The target was a DUF3828 domain-containing protein from Acinetobacter lanii.

Target sequence: MKNKTGTSIQPIKSLMFIAVMSTFWVLSGCDSKQAQDHPVQDASVNHQAGLNKQDEMKCKSVQALLNDIYMNQIKVTDLNNAQLKHYFSDELVQLISKDNQCRADINGICNLEFNIFTDSQEFKFQNYDLNRLSKSQRYEIVMHAHNEQSRVEIEMTDSHCPKIANIYYKEGNLKHILSN

Starting minibinder: NSSDVYYRQAVQIKDEGDTYRIMLKVRRFIGDNMAVLKADVTVPKGTDIADVLTDILRENADALGVSDASVTIDGDDVTIYLDGEEYTSKRRR

All structures and binding outcomes here were predicted from computed models of the interface, and none was measured.

## Mutant 1: Y6K, Q12M, A35Y

On the binder's first strand, Y6 rested against target E171 and Q12 against target I109, while A35 on the third strand touched target I12. Computed binding went up, and this mutant became the baseline. K6 and M12 kept the same partners, and Y35 had no stable contact. The binder shifted, bringing its A10 and M23 onto I109 and pulling its K14 off target N107. Methionine plausibly suited the hydrophobic I109 and lysine the acidic E171, but no substitution was tested alone.

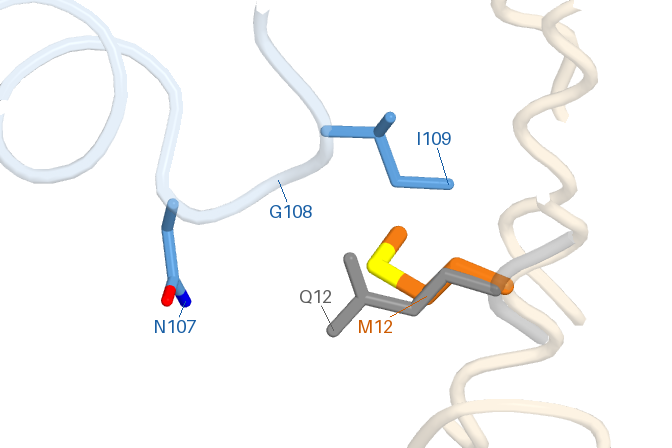
Q12M near target N107, G108 and I109, with the old side chain gray, the new one orange and target residues blue. Only one of the repeated predictions is pictured each time, with dashes for its possible hydrogen bonds; the text follows the consensus of the predictions, so the two can differ.

## Mutant 2: A10Q, M34I

Binder A10 sat against target I109 and E113, and M34, on the third strand, lay across target H176, I177 and N180. Predicted binding was weaker. Q10 added a hydrogen bond to the target's N111 backbone, but I34 reached only N180, and binder Q9 lost its backbone hydrogen bond to target Q121. Crowding at position 10 or shorter reach at 34 could have been responsible.

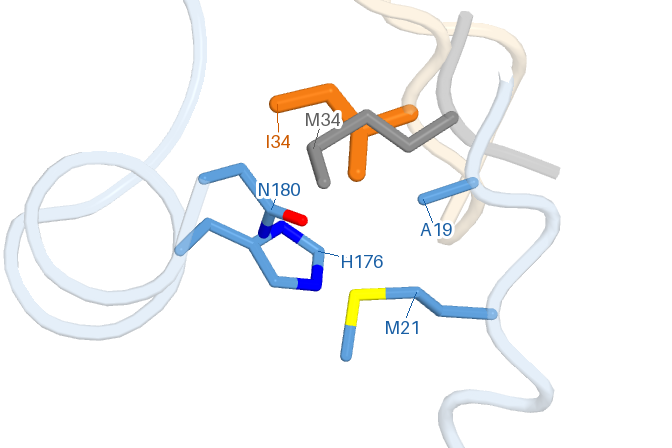
M34I with target A19, M21, H176 and N180.

## Mutant 3: K25R

Binder K25, on the second strand, touched target I109, hydrogen-bonded to the C110 and N111 backbones and formed a salt bridge with E113. Predicted binding was essentially unchanged, so the baseline stayed. Arginine still engaged I109, C110 and N111 but gave up E113, apparently an even trade.

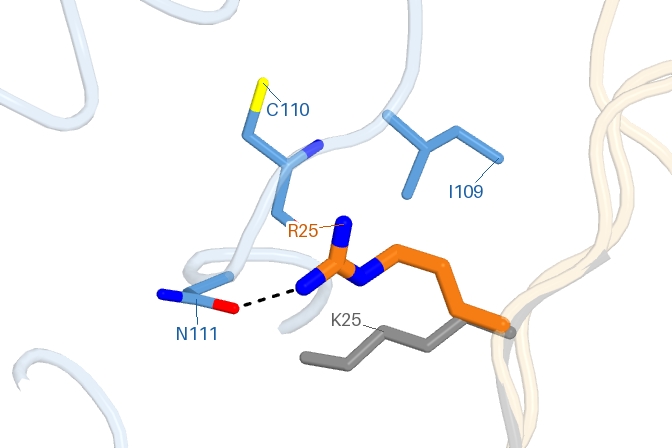
K25R beside target I109, C110 and N111.

## Mutant 4: A10I

This substitution alone replaced the binder methyl group that faced target I109 and E113. Computed binding went down sharply. Isoleucine touched the same residues, but the binder moved and its R92 lost a hydrogen bond to the E113 backbone. The likely explanation was too little room for a branched side chain, even next to a hydrophobic partner.

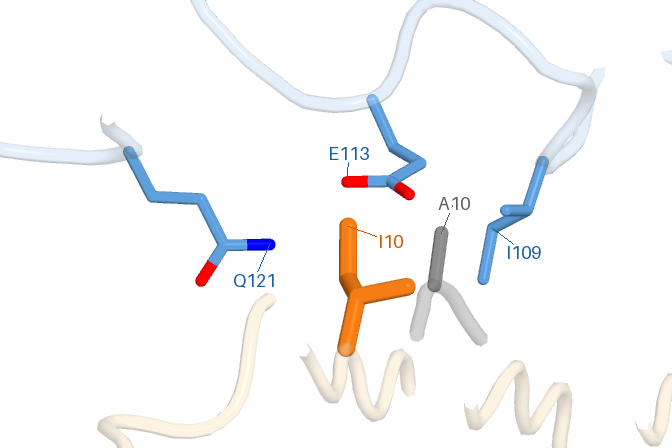
A10I with target I109, E113 and Q121.

## Mutant 5: A10K, F29W, D55N

Besides A10 at target I109 and E113, this changed binder F29, a second-strand residue covering target E171, G172, H176 and I177, and helix residue D55, which had no lasting contact. The mutant ranked lower. K10 formed no salt bridge with E113, binder K25 lost its own, and W29 no longer touched H176. N55 stayed uninvolved. Extra bulk at position 10 was again a suspect, though the tryptophan may have contributed.

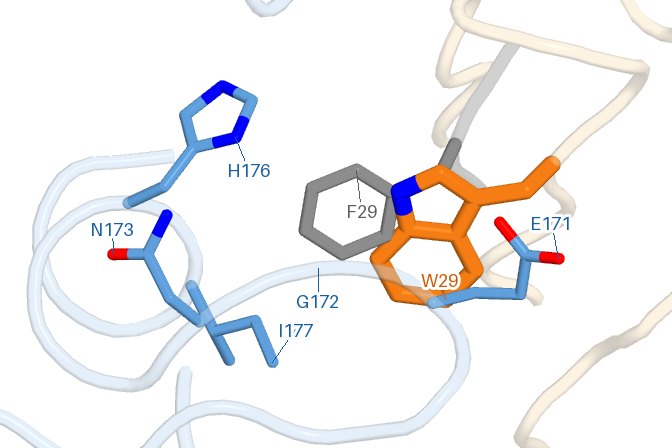
F29W among target E171, G172, N173, H176 and I177.

## Mutant 6: A10W, D48I

Binder A10 lay against target I109 and E113, whereas loop residue D48 had no steady partner. The result was a large predicted loss. W10 kept alanine's neighbors and I48 found none, but binder M12 came off I109, and binder R27 lost both its E113 salt bridge and its contact with target I177. The indole probably wedged the surrounding residues away from the target.

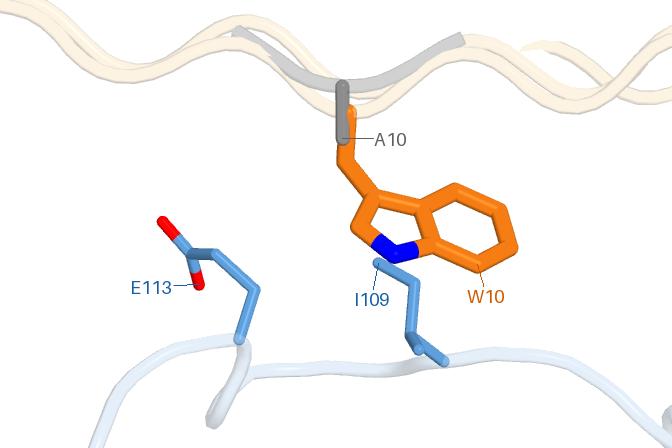
A10W against target I109 and E113.

## Mutant 7: M12Q, M23Q, D40E

Binder M12 touched target I109, and M23 on the neighboring strand touched G108 and I109. D40, on the third strand, had no consistent contact. This mutant was expected to be a weaker binder. Q12 still met I109, Q23 kept G108 but traded I109 packing for a hydrogen bond to its backbone, and E40 only grazed target T5 and T7. Polar amides were presumably poorer cover for an isoleucine than methionines.

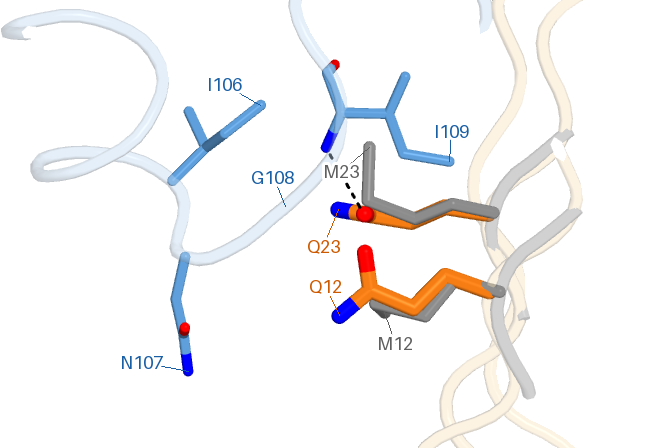
M23Q and M12Q with target I106, N107, G108 and I109.

## Mutant 8: R8M

Binder R8, on the first strand, formed a salt bridge with target D119. Computed binding held about level, and the substitution was not kept. M8 settled against target E113, F114 and Q121 instead, so new packing may have offset the lost charge pair.

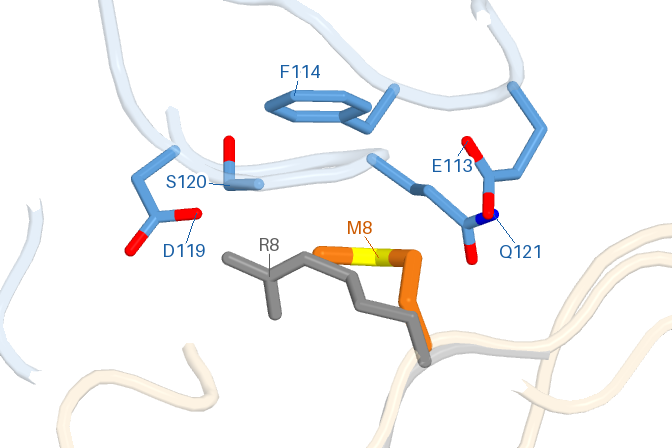
R8M with target E113, F114, D119, S120 and Q121.

## Mutant 9: M34T

Binder M34 spanned target H176, I177 and N180. With threonine there, predicted binding was weaker. T34 touched only H176, and binder K25 lost some of its contact with target N111 and E113. Like isoleucine earlier, this short, branched residue seemed unable to cover the patch that methionine reached.

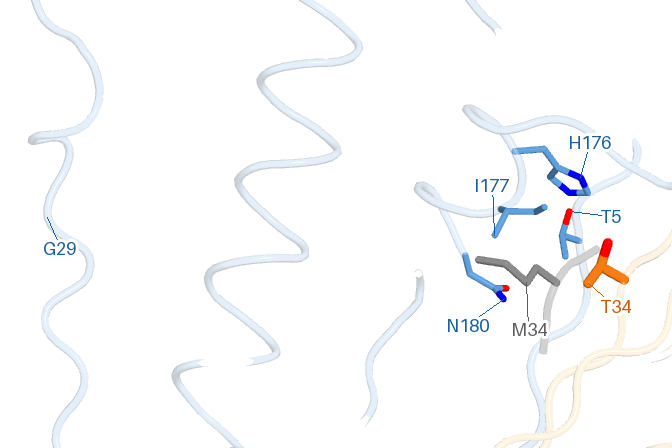
M34T with target T5, G29, H176, I177 and N180.

## Mutant 10: K25M, N33D

Binder K25 contacted target I109, bonded to the C110 and N111 backbones and paired with E113, while N33 on the third strand had no regular partner. The pair gave a predicted gain and became the new baseline. M25 gave up the polar bonds but stayed against I109 and E113, D33 formed a salt bridge with target K4, and binder R27 picked up a hydrogen bond to the N111 backbone. Methionine may have spared the cost of partly burying a charge, or the new salt bridge may have helped; the effects were not separated.

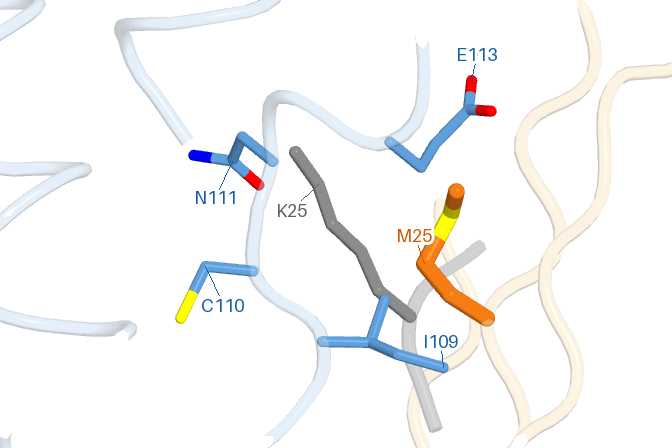
K25M with target I109, C110, N111 and E113.

## Mutant 11: M23W, R27W, T42Y

Binder M23 covered target G108 and I109. R27, on the same strand, bonded to the target's N111 backbone, paired with E113 and leaned on I177, and third-strand T42 brushed target S14. The mutant ranked far lower. W23 kept its partners, W27 retained only I177, and Y42 had no stable contact. Binder Q9 and R21 also lost their hydrogen bonds to target Q121 and I106. Losing arginine's polar contacts and adding bulky rings probably both mattered.

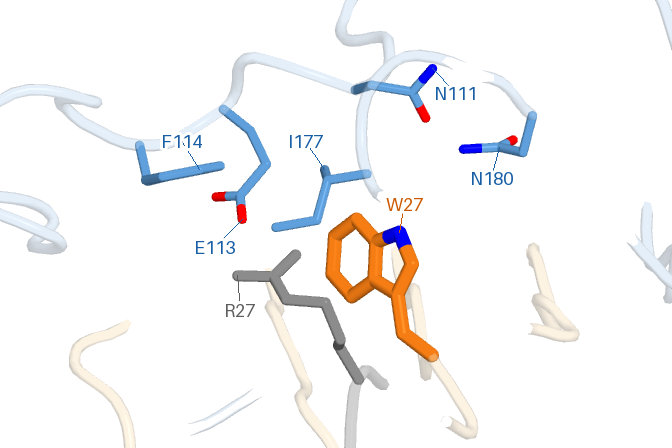
R27W with target N111, E113, F114, I177 and N180.

## Mutant 12: M23L, K38P

Binder M23 lay on target G108 and I109, and K38, on the third strand, hydrogen-bonded to target N111. Computed binding went down. L23 touched only I109, and P38 lost the hydrogen bond. Leucine's shorter reach could have contributed, as could proline, which lacks the backbone NH used in strand pairing.

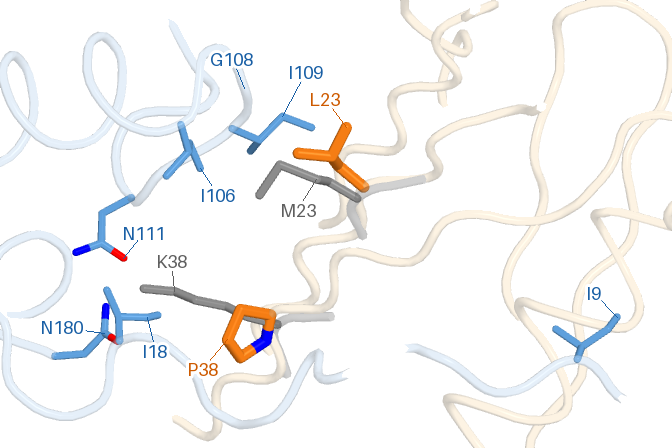
K38P and M23L with target I9, I18, I106, G108, I109, N111 and N180.

## Mutant 13: R21V, F29M, L37H

Binder R21, on the second strand, donated a hydrogen bond to the target's I106 backbone, and F29 covered target E171, G172 and I177. Third-strand L37 made no steady contact. Predicted binding was much weaker. V21 and H37 had no stable partners, and M29 kept only E171. Valine could not replace arginine's hydrogen bond, and methionine probably fitted less well than a flat ring, though the blame could not be divided.

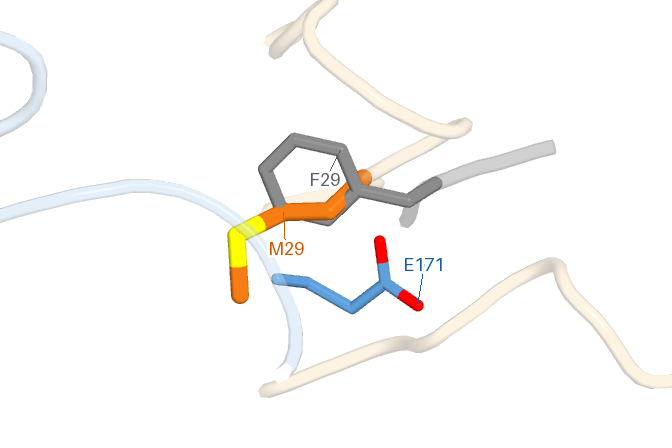
F29M beside target E171.

## Mutant 14: M12E, R21D

Binder M12 rested on target I109, and R21 bonded to the target's I106 backbone. A large predicted loss followed. E12 remained against I109, D21 lost hold of the target, and binder K38 lost its bond to target N111. Carboxylates likely suited neither site, with one facing a hydrophobic side chain and the other unable to donate a hydrogen bond to a backbone carbonyl.

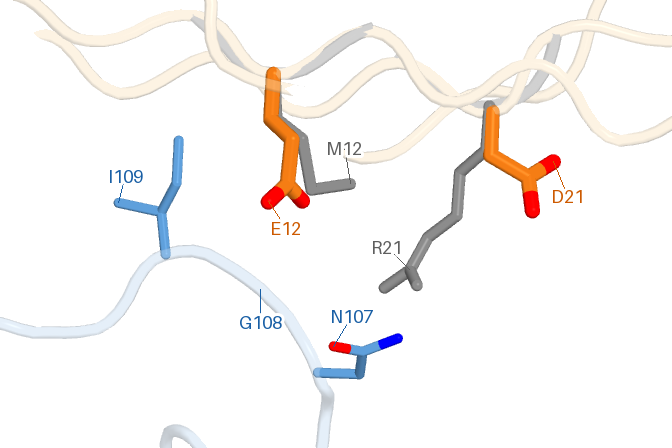
M12E and R21D near target N107, G108 and I109.

## Mutant 15: R27K, F29Y, L37I

Binder R27 engaged target N111, E113 and I177, F29 lay on target E171, G172 and I177, and L37 had no lasting contact. Although all were conservative substitutions, the mutant was expected to be a much weaker binder. K27 only skimmed arginine's partners, Y29 kept just E171, and I37 remained uninvolved. Binder M34 also slipped off target H176 and I177. Lysine may have lacked the reach and branched bonding geometry of arginine, and tyrosine's hydroxyl may have displaced the ring.

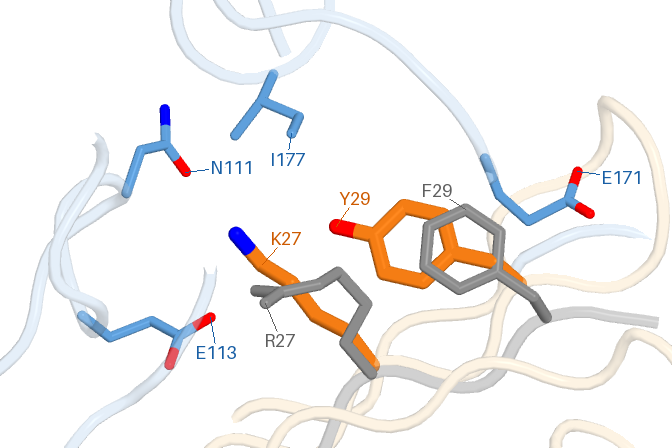
F29Y and R27K with target N111, E113, E171 and I177.

## Mutant 16: I30E

Binder I30, on the second strand, had no steady contact with the target. The mutant ranked higher and became the baseline. E30 had no steady contact either, and binder R27 and F29 actually came off target I177 as the pose shifted. The contacts did not explain this gain.

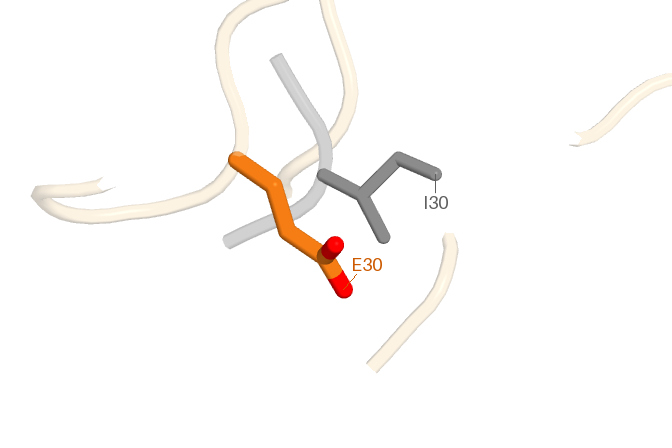
I30E, with no target residue close enough to be drawn.

## The best design and what the target favored

The best design was mutant 16, carrying Y6K, Q12M, K25M, I30E, N33D and A35Y. Its predicted binding was far stronger than the starting design's, and its interface was modeled with confidence.

Final sequence: NSSDVKYRQAVMIKDEGDTYRIMLMVRRFEGDDMYVLKADVTVPKGTDIADVLTDILRENADALGVSDASVTIDGDDVTIYLDGEEYTSKRRR

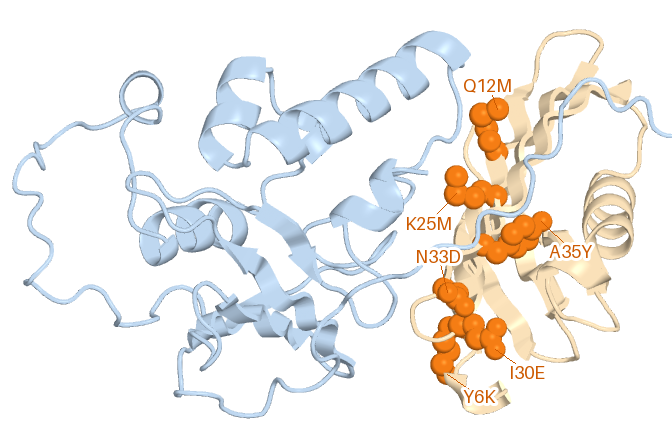
The final complex, with the target pale blue, the binder pale orange and side chains that differ from the start as orange spheres.

The predictions favored flexible hydrophobic side chains around target I109, supplied by binder M12, M23 and M25, together with a small alanine at position 10. Every mutant with a larger residue at 10 ranked lower, including the single substitution A10I. Binder M34 suited target H176, I177 and N180, where shorter branched residues lost coverage, and phenylalanine at 29 appeared to suit target E171 and G172.

Around that packing, the models favored binder R21 for the target's I106 backbone, R27 for N111 and E113, and K38 for N111, although these residues, like F29, were only changed in combinations. Binder position 8 tolerated either arginine or methionine, and the D33 salt bridge was absent from the final model, so it was a doubtful anchor. The predictions argued against bulk at binder position 10, polar or acidic replacements for the methionines at 12 and 23, short residues at 34, and giving up either arginine at 21 or 27.